Researcher: The site on this IS110 family transposase from Alphaproteobacteria mixes hydrophobic strands and exposed backbone with acidic side chains and an arginine-rich helix. How can an antibody Fv satisfy them all?

The target is MGEHISFVGLDVHKATIAVCVAEAGRDGEVRFVGEIPNDPVALDRLAARLGRGGRALRFVYEAGPCGYGVYRHLRSRGHECVVVART

The starting Fv is VH: EVQLVESGGGLVQPGGSLRLSCAASGFTLSNYGMHWVRQAPGKGLEWVAYIYARSGTTSYADSVKGRFTISADTSKNTAYLQMNSLRAEDTAVYYCARGGIFRFGSGPPVSSGYFAYWGQGTLVTVSS VL: DIQMTQSPSSLSASVGDRVTITCRASQSDFSWLAWYQQKPGKAPKLLIYSHDKLQSGVPSRFSGSRSGTDFTLTISSLQPEDFATYYCQQYFDYDYTFGQGTKVEIK

Computed backbone of the complex, before any changes:
Amino acid sequence: MGEHISFVGLDVHKATIAVCVAEAGRDGEVRFVGEIPNDPVALDRLAARLGRGGRALRFVYEAGPCGYGVYRHLRSRGHECVVVART
Amino acid sequence: EVQLVESGGGLVQPGGSLRLSCAASGFTLSNYGMHWVRQAPGKGLEWVAYIYARSGTTSYADSVKGRFTISADTSKNTAYLQMNSLRAEDTAVYYCARGGIFRFGSGPPVSSGYFAYWGQGTLVTVSS
Amino acid sequence: DIQMTQSPSSLSASVGDRVTITCRASQSDFSWLAWYQQKPGKAPKLLIYSHDKLQSGVPSRFSGSRSGTDFTLTISSLQPEDFATYYCQQYFDYDYTFGQGTKVEIK
């Protein structure tokens, strides 16, 4: 009920971003929610759609050839975003 | 092997109630999203409801909100659809379906919203 | 809210014909789509997922493609057993929307 935190996993490629969402809690489902274009407008629309109902979003993606552009954009909009190293 | 078997359909009067069951085998039900999809006679497919039994998360189509309740009993590996305040437009074959999987990055597979596994369906007729 | 407009609603074709069925999404941001075949009295059968991935056991004459908001199911050489109704389905978050269906008649 109170605060709702969702972790938004991004698989960032040159033209597209695949999106999954993990609900908070140890039993929360991790689900694929869709693929969007790799551009700032699509990212903003994604964040707005997933954040409906007061849900707090925390974005995560693996560093790769596309670098930190997505990170910088999400941070400029005030979203939490973490870029993790490839394992 | 994955199998889904629906039961509990039948004839019911408007305003009545009915409970459908979906017995799952070949997989652990609580590890997947479970869905009900219905099809009125001669009509197309309509998604109805979803549950993720591990967390208890549910979602419903607007056409059934407040009247239908999806649930699961993980000890019986079975999902249920409780249908109350039934209307003539609820007449349909009701299918149980399991969500698919998607490989995301380098991590483990995650659930997806396509339906690779379907039951045979159970007919619900709402008629005076 | 994503709406799916499927066309045509029905078609007639001869064995061996190439058949295409189109599903148009109301928004271009969301590109994950499945195609199903349904024969009378049977449950739907998954053909294509992720708009272009062929499900195991489905004949290779079936293929899927995407151009912008237009998703296409193609049957390269129609067979008698392909008489059925075909549905597209988008899936984004908890929004599981089917197209209205396309009935394929062999004649």
């Amino acid at each position: 009920m109170g605060e709702h935190i969702s972790f938004v996993g991004l698989d960032v490629h040159k033209a597209t971003i695949a999106v999954c969402v993990a609900e908070a809690g140890r039993d929360g489902e991790v689900r694929f929610v869709g693929e969007i274009p790799n551009d700032p407008v699509a990212l903003d629309r994604l964040a707005a759609r997933l954040g409906r109902g007061g849900r707090a979003l925390r974005f995560v993606y693996e560093a790769g050839p596309c670098g930190y552009g997505v990170y910088r954009h999400l941070r400029s909009r005030g979203h939490e975003c973490v870029v993790v190293a490839r394992t | 092997e994955v199998q889904l078997v629906e039961s509990g359909g039948g004839l019911v009067q408007p305003g009545g109630s009915l409970r459908l069951s979906c017995a799952a085998s070949g997989f652990t039900l609580s590890n997947y999203g479970m869905h009900w999809v219905r099809q009125a006679p001669g009509k197309g497919l309509e998604w109805v409801a979803y549950i993720y039994a591990r967390s208890g998360t549910t979602s419903y189509a607007d056409s059934v909100k407040g009247r239908f309740t999806i649930s699961a009993d993980t000890s019986k590996n079975t999902a249920y659809l409780q249908m109350n305040s039934l209307r003539a437009e609820d007449t349909a074959v009701y299918y149980c379906a399991r969500g698919g999987i998607f490989r995301f990055g380098s991590g483990p597979p995650v659930s997806s919203g396509y339906f690779a596994y379907w039951g045979q369906g159970t007919l619900v007729t709402v008629s005076s | 809210d994503i709406q799916m407009t499927q066309s045509p609603s029905s078609l007639s074709a001869s064995v061996g014909d190439r058949v295409t069925i189109t599903c148009r999404a109301s928004q271009s941001d969301f590109s994950w789509l499945a195609w199903y075949q349904q024969k009378p009295g049977k449950a739907p059968k998954l053909l294509i997922y992720s708009h272009d991935k062929l499900q195991s056991g489905v004949p290779s004459r079936f293929s899927g493609s995407r151009s912008g908001t237009d998703f296409t199911l193609t049957i390269s050489s129609l067979q008698p057993e392909d008489f059925a109704t075909y549905y597209c389905q988008q899936y984004f978050d908890y929004d599981y929307t089917f197209g209205q269906g396309t009935k394929v008649e062999i004649k």

Modeller: Every structure and outcome here is a computational prediction, with no experiment behind it. Numbering is sequential along the heavy chain (HC) and light chain (LC). Initially, HC F104 lies on target G9 to D11 and A18 to C20, while HC S111 pairs its backbone with target V30 and F32. LC aromatics cover the neighbouring strand and helix.

Researcher: What does HC F102Y/S111T do in CDR-H3?

Modeller: It is expected to enhance affinity and becomes the incumbent, the best design so far. HC Y102 keeps target F32 and also reaches A18. HC T111 retains serine's hydrogen bonds, including to target E29, and adds one to the V30 backbone. HC G105 now bonds to target D11. Threonine's branching may suit strand pairing, but neither mutation is isolated.

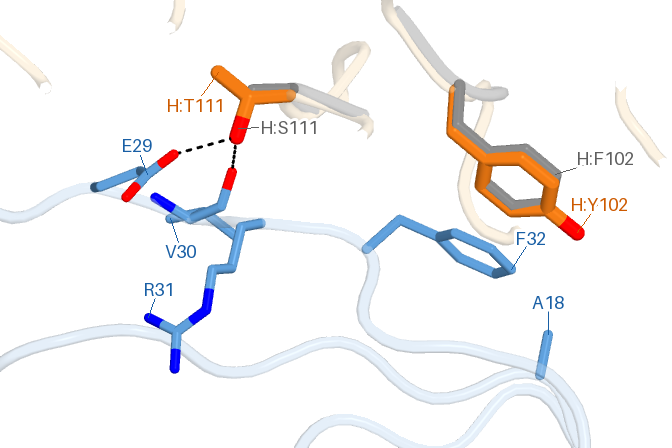
HC F102Y/S111T beside target A18 and E29 to F32, with old side chains gray, new ones orange and target residues blue. Throughout, dashed lines are the polar contacts of just the one model drawn; only those that persist from model to model count as bonds in the text.

Researcher: And HC S112G, next door?

Modeller: Predicted affinity is about the same, so the incumbent stays. Both residues only graze target F32. Gains elsewhere, such as HC Y114 meeting target F32, may offset losses such as HC T111's added bond.

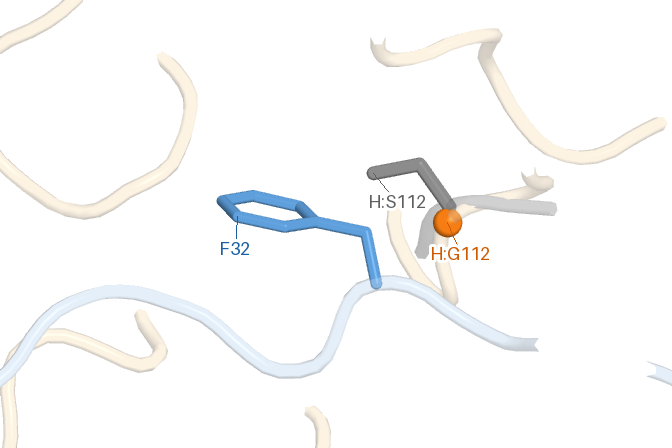
HC S112G near target F32.

Researcher: What about LC F92M in CDR-L3?

Modeller: That is less likely to bind, by the model, and is dropped. Methionine still meets target V33 and R49, but the bonds gained by HC G105 and T111 disappear. A flexible chain may brace the gap between strand and helix less well than a ring.

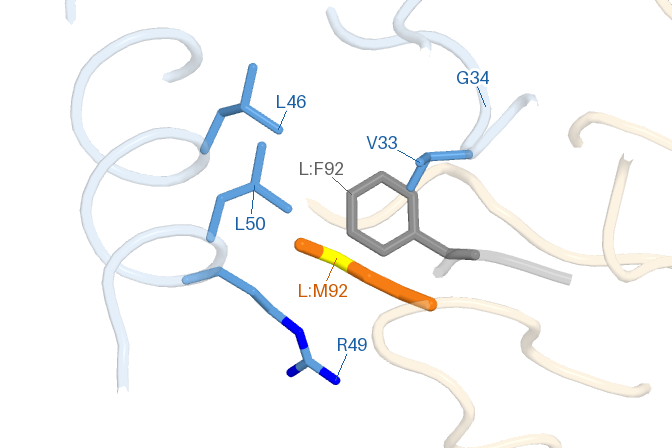
LC F92M among target V33, L46, R49 and L50.

Researcher: And HC S106N with LC F92N?

Modeller: The pair is expected to reduce affinity and is rejected. HC N106 bonds to target E62 as serine does. LC N92 trades packing on target V33 and R49 for a hydrogen bond to R49. Given the methionine result, I suspect the missing ring, though HC S106N could contribute.

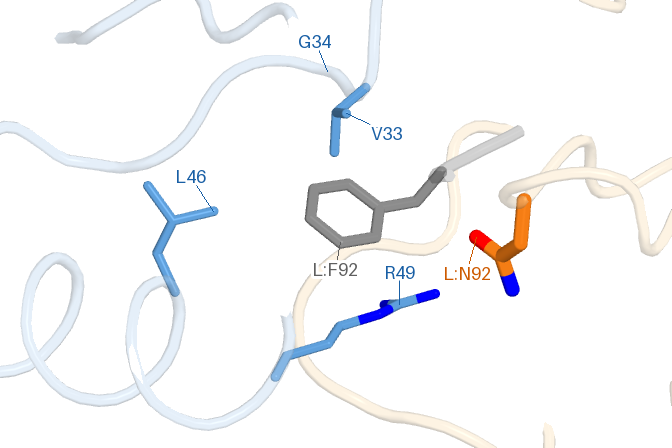
LC F92N near target V33, L46 and R49.

Researcher: How does LC W32P fare in CDR-L1?

Modeller: By the model, it is more likely to bind, and it becomes the incumbent. Proline keeps tryptophan's contacts with target F32 and G34 but leaves E35, and LC D29 loses its salt bridge to target R45. Those losses don't explain the gain. Perhaps a compact ring fits the strand better or stiffens the loop.

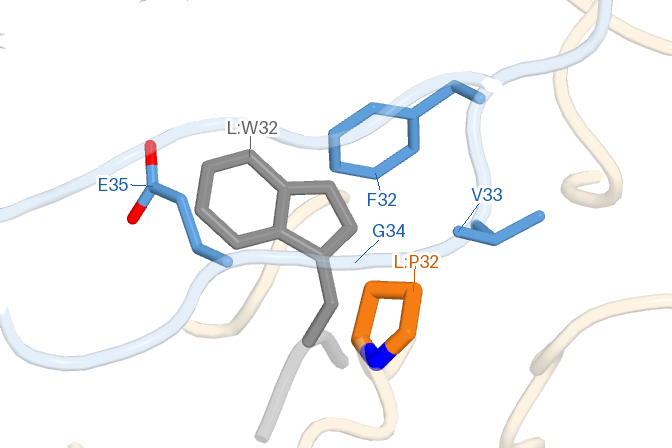
LC W32P against target F32 to E35.

Researcher: What of HC Y52I/T57I in CDR-H2?

Modeller: Expected affinity falls, so neither is kept. HC I52 lies against target E29 as tyrosine does, while HC I57 abandons threonine's hydrogen bond to target E23 and also settles on E29. HC T111 loses its bond to that glutamate. Surrounding a carboxylate with hydrocarbon is plausibly costly.

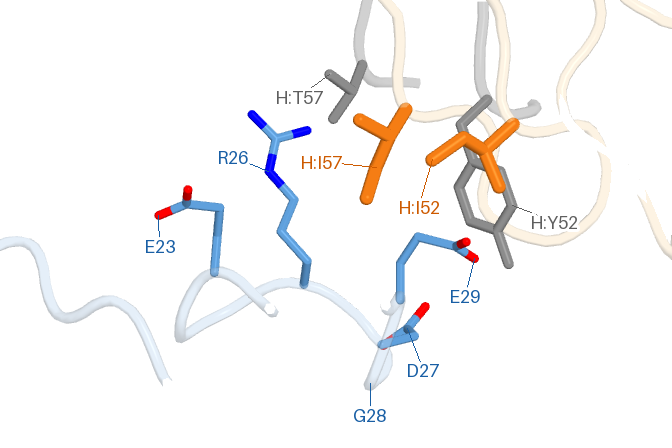
HC Y52I/T57I near target E23 and R26 to E29.

Researcher: And LC S31M?

Modeller: The design is about as likely to bind, by the model, and the incumbent stands. Neither residue touches the target consistently here, so the added hydrophobic surface seems to have no partner.

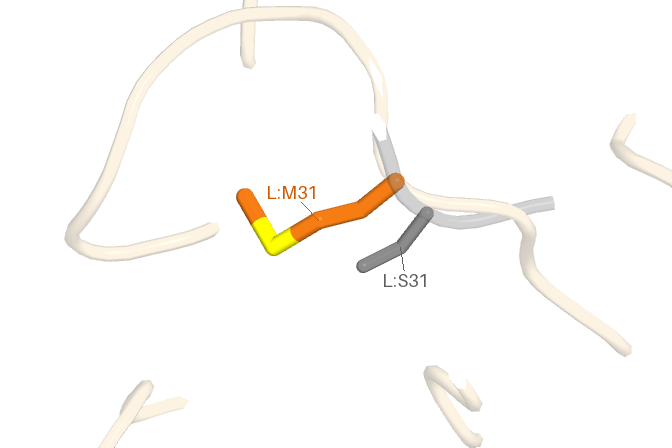
LC S31M, with no target residue near enough to draw.

Researcher: What happens with HC T57S and LC P32W?

Modeller: They are expected to reduce affinity greatly and are discarded. HC S57 bonds to target E29 in place of E23. The restored tryptophan touches target G34 and E35 but misses F32. This fits the earlier preference for proline, although the loss cannot be divided between the mutations.

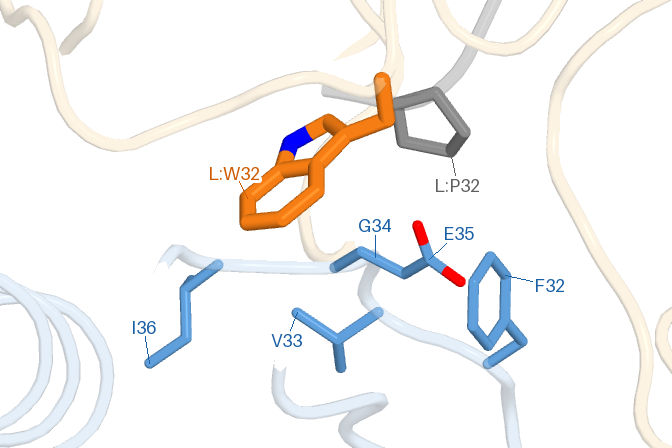
LC P32W alongside target F32 to I36.

Researcher: Back in CDR-H3, what about HC V110F/T111H?

Modeller: Predicted affinity is essentially unchanged, and the incumbent remains. HC F110 adds target C20 to valine's V30, R31 and F32. HC H111 keeps the backbone pairing and the bond to target E29, but lacks threonine's extra bond to V30. HC F104 leaves target G9 to D11, while LC D95 gains a salt bridge to target R49. The gains and losses may cancel.

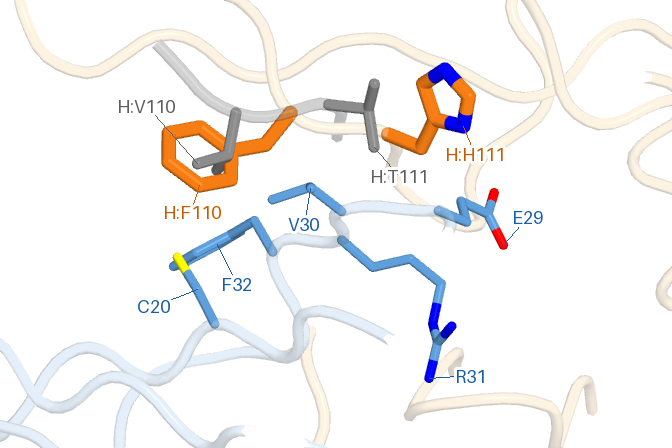
HC V110F/T111H beside target C20 and E29 to F32.

Researcher: And HC Y52S alone?

Modeller: It is less likely to bind, by the model, and is set aside. Tyrosine rests against target E29, which serine hardly reaches, and HC F104 loses target G9. The large side chain probably helps seat the binder on this target loop.

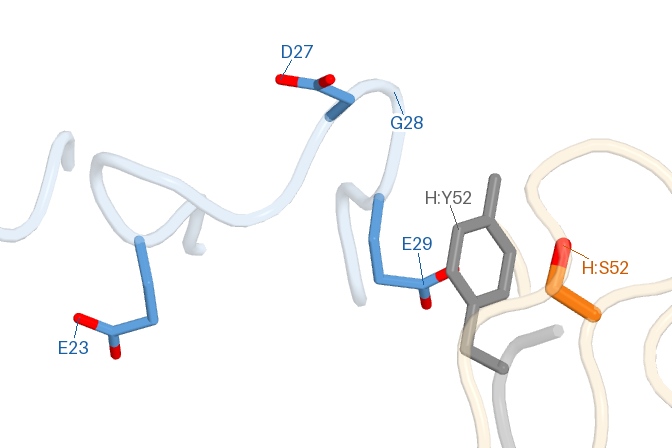
HC Y52S near target E23 and D27 to E29.

Researcher: What does HC G33S do in CDR-H1?

Modeller: This mutation is expected to enhance affinity and joins the incumbent. Glycine has no stable contact and serine only brushes target E29, so contacts explain little. Serine might restrain the loop or offer a polar neighbour to the carboxylate.

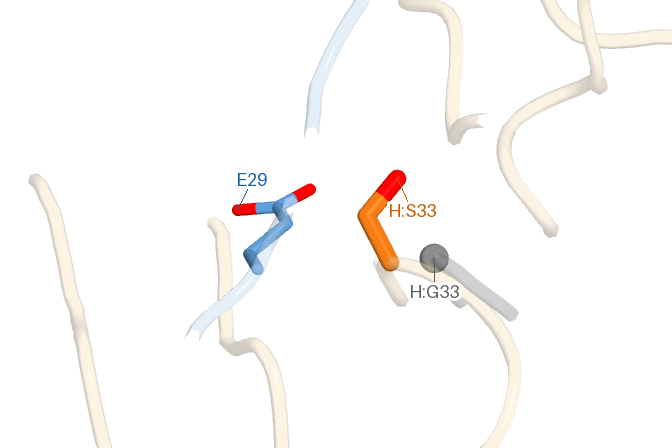
HC G33S near target E29.

Researcher: And HC G107L/P108G in CDR-H3?

Modeller: The result is more likely to bind, by the model, and both are carried forward. Neither original residue holds the target. HC L107 now lightly touches target C20 and V30, HC G108 stays clear, and HC S106 picks up a hydrogen bond to target E62. Leucine may cover hydrophobic surface while glycine lets the loop adjust, but their shares are unknown.

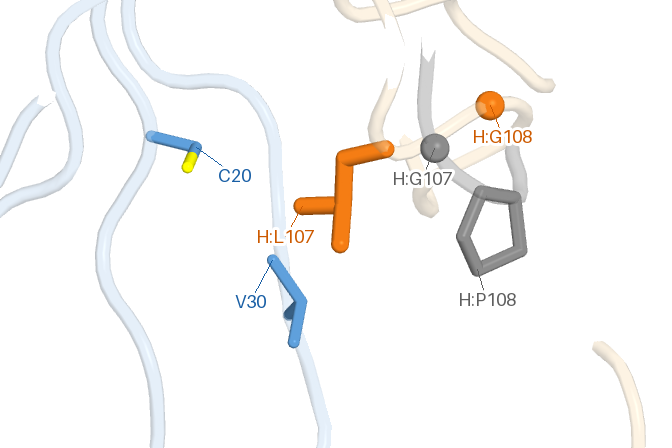
HC G107L/P108G near target C20 and V30.

Researcher: What about HC R54S with LC P32W?

Modeller: Together they are expected to reduce affinity, so the incumbent holds. HC R54 lies against target D27, a complementary charge, whereas serine scarcely touches it. Tryptophan gives up proline's contacts with target F32 and V33 while reaching E35, and LC S31 loses a hydrogen bond to target R49. Either mutation could be responsible.

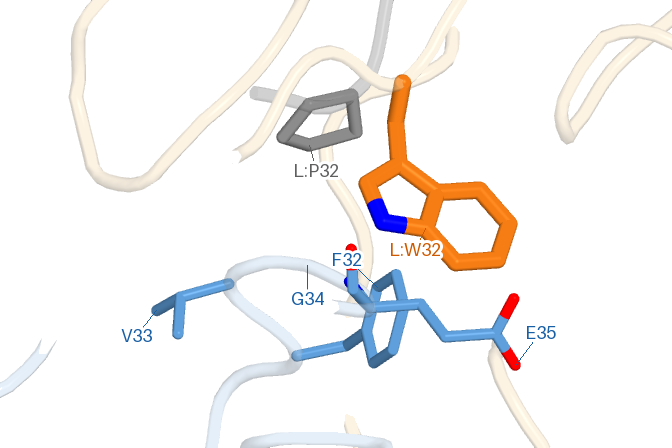
LC P32W beside target F32 to E35.

Researcher: And LC S28E in CDR-L1?

Modeller: The model finds binding about equally likely, and it is not adopted. Serine skims target R49, whereas glutamate forms a salt bridge with R45. LC I2 loses contact with target R49. An exposed ion pair may barely repay the water it displaces.

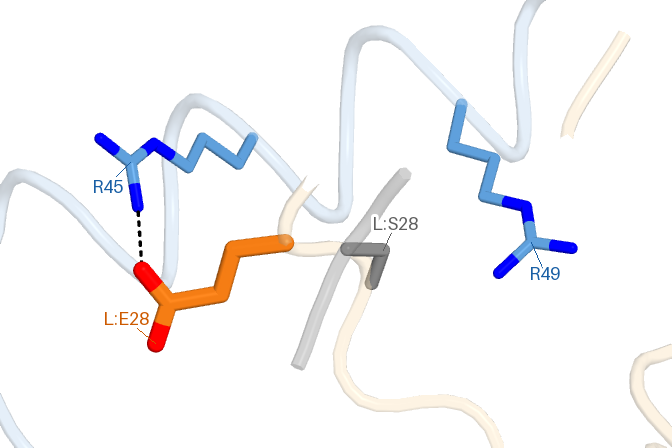
LC S28E near target R45 and R49.

Researcher: How does HC S55D/Y102V fare?

Modeller: Expected affinity holds level, leaving the incumbent in place. HC D55 turns serine's glancing contacts into packing on target G28 and a hydrogen bond to the E29 backbone. HC V102 keeps target F32 but loses tyrosine's contact with A18 and bond to E35. One change may compensate for the other.

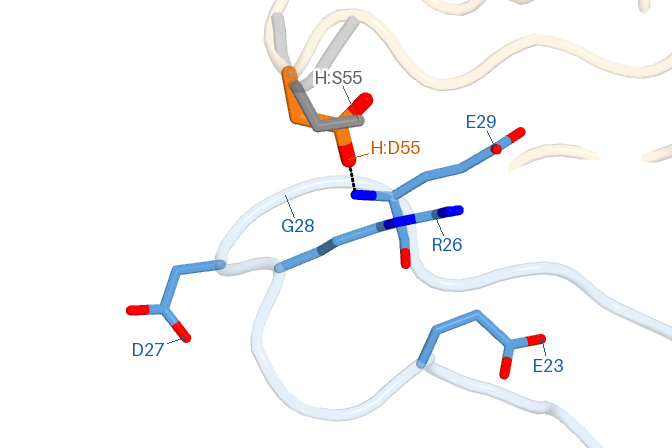
HC S55D near target E23 and R26 to E29.

Researcher: And HC V110Y?

Modeller: It is far less likely to bind, by the model, and is rejected. Tyrosine adds target C20 to valine's contacts, but HC F104 loses target G9 and L10, and HC Y102 its bond to target E35. Phenylalanine here also displaces HC F104 without an overall penalty, so bulk alone is an incomplete explanation. The hydroxyl may be poorly accommodated, though the accompanying HC T111H clouds that comparison.

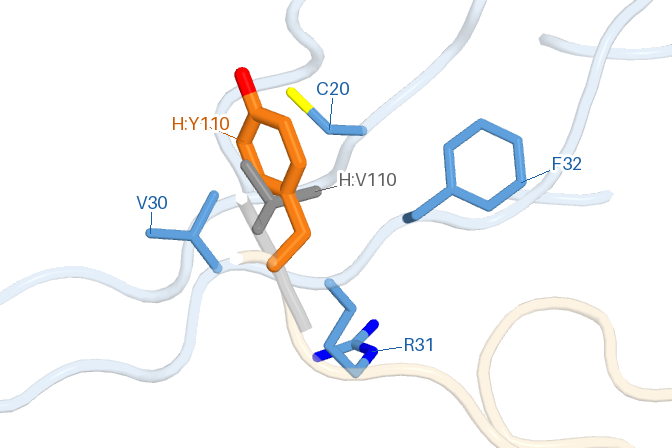
HC V110Y against target C20 and V30 to F32.

Researcher: Which design comes out best overall?

Modeller: The incumbent from round twelve, carrying HC G33S/F102Y/G107L/P108G/S111T and LC W32P. It is far more likely to bind than the start, by the model, and its interface is predicted with confidence.

Its sequence is VH: EVQLVESGGGLVQPGGSLRLSCAASGFTLSNYSMHWVRQAPGKGLEWVAYIYARSGTTSYADSVKGRFTISADTSKNTAYLQMNSLRAEDTAVYYCARGGIYRFGSLGPVTSGYFAYWGQGTLVTVSS VL: DIQMTQSPSSLSASVGDRVTITCRASQSDFSPLAWYQQKPGKAPKLLIYSHDKLQSGVPSRFSGSRSGTDFTLTISSLQPEDFATYYCQQYFDYDYTFGQGTKVEIK

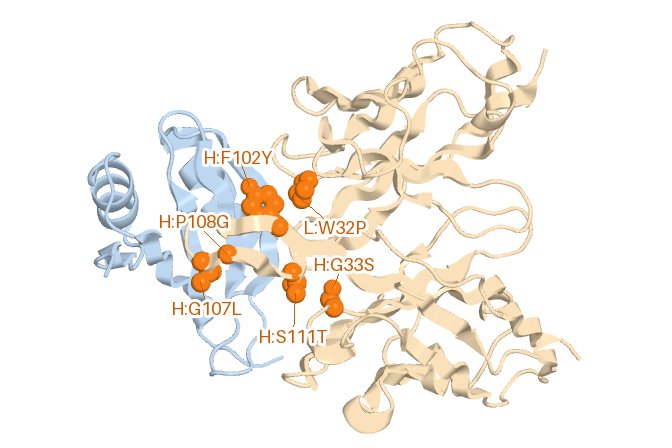
The final complex, with the target pale blue, the binder pale orange and side chains that differ from the start as orange spheres.

Researcher: So what does this target want from a binder?

Modeller: The predictions favor a CDR-H3 that covers the hydrophobic strands with HC F104 and compact V110, and pairs with the backbone of target V30 and F32 through HC T111. HC Y102 and S106 supply hydroxyls to target E35 and E62, with HC L107 and G108 favored as a pair. Around target E29, they favor hydrogen-bonding side chains such as HC Y50 and S33 and the ring of HC Y52, with HC R54 beside target D27.

On the other side, they favor compact LC P32 against the strand and aromatic LC F92 between target V33 and the helix. LC F30 also covers that helix, while LC D93 pairs with target R31 and R55. They disfavor tyrosine at HC 110, tryptophan at LC 32, losing the rings at HC 52 or LC 92, and crowding target E29 with aliphatic groups. An extra peripheral salt bridge need not improve predicted affinity.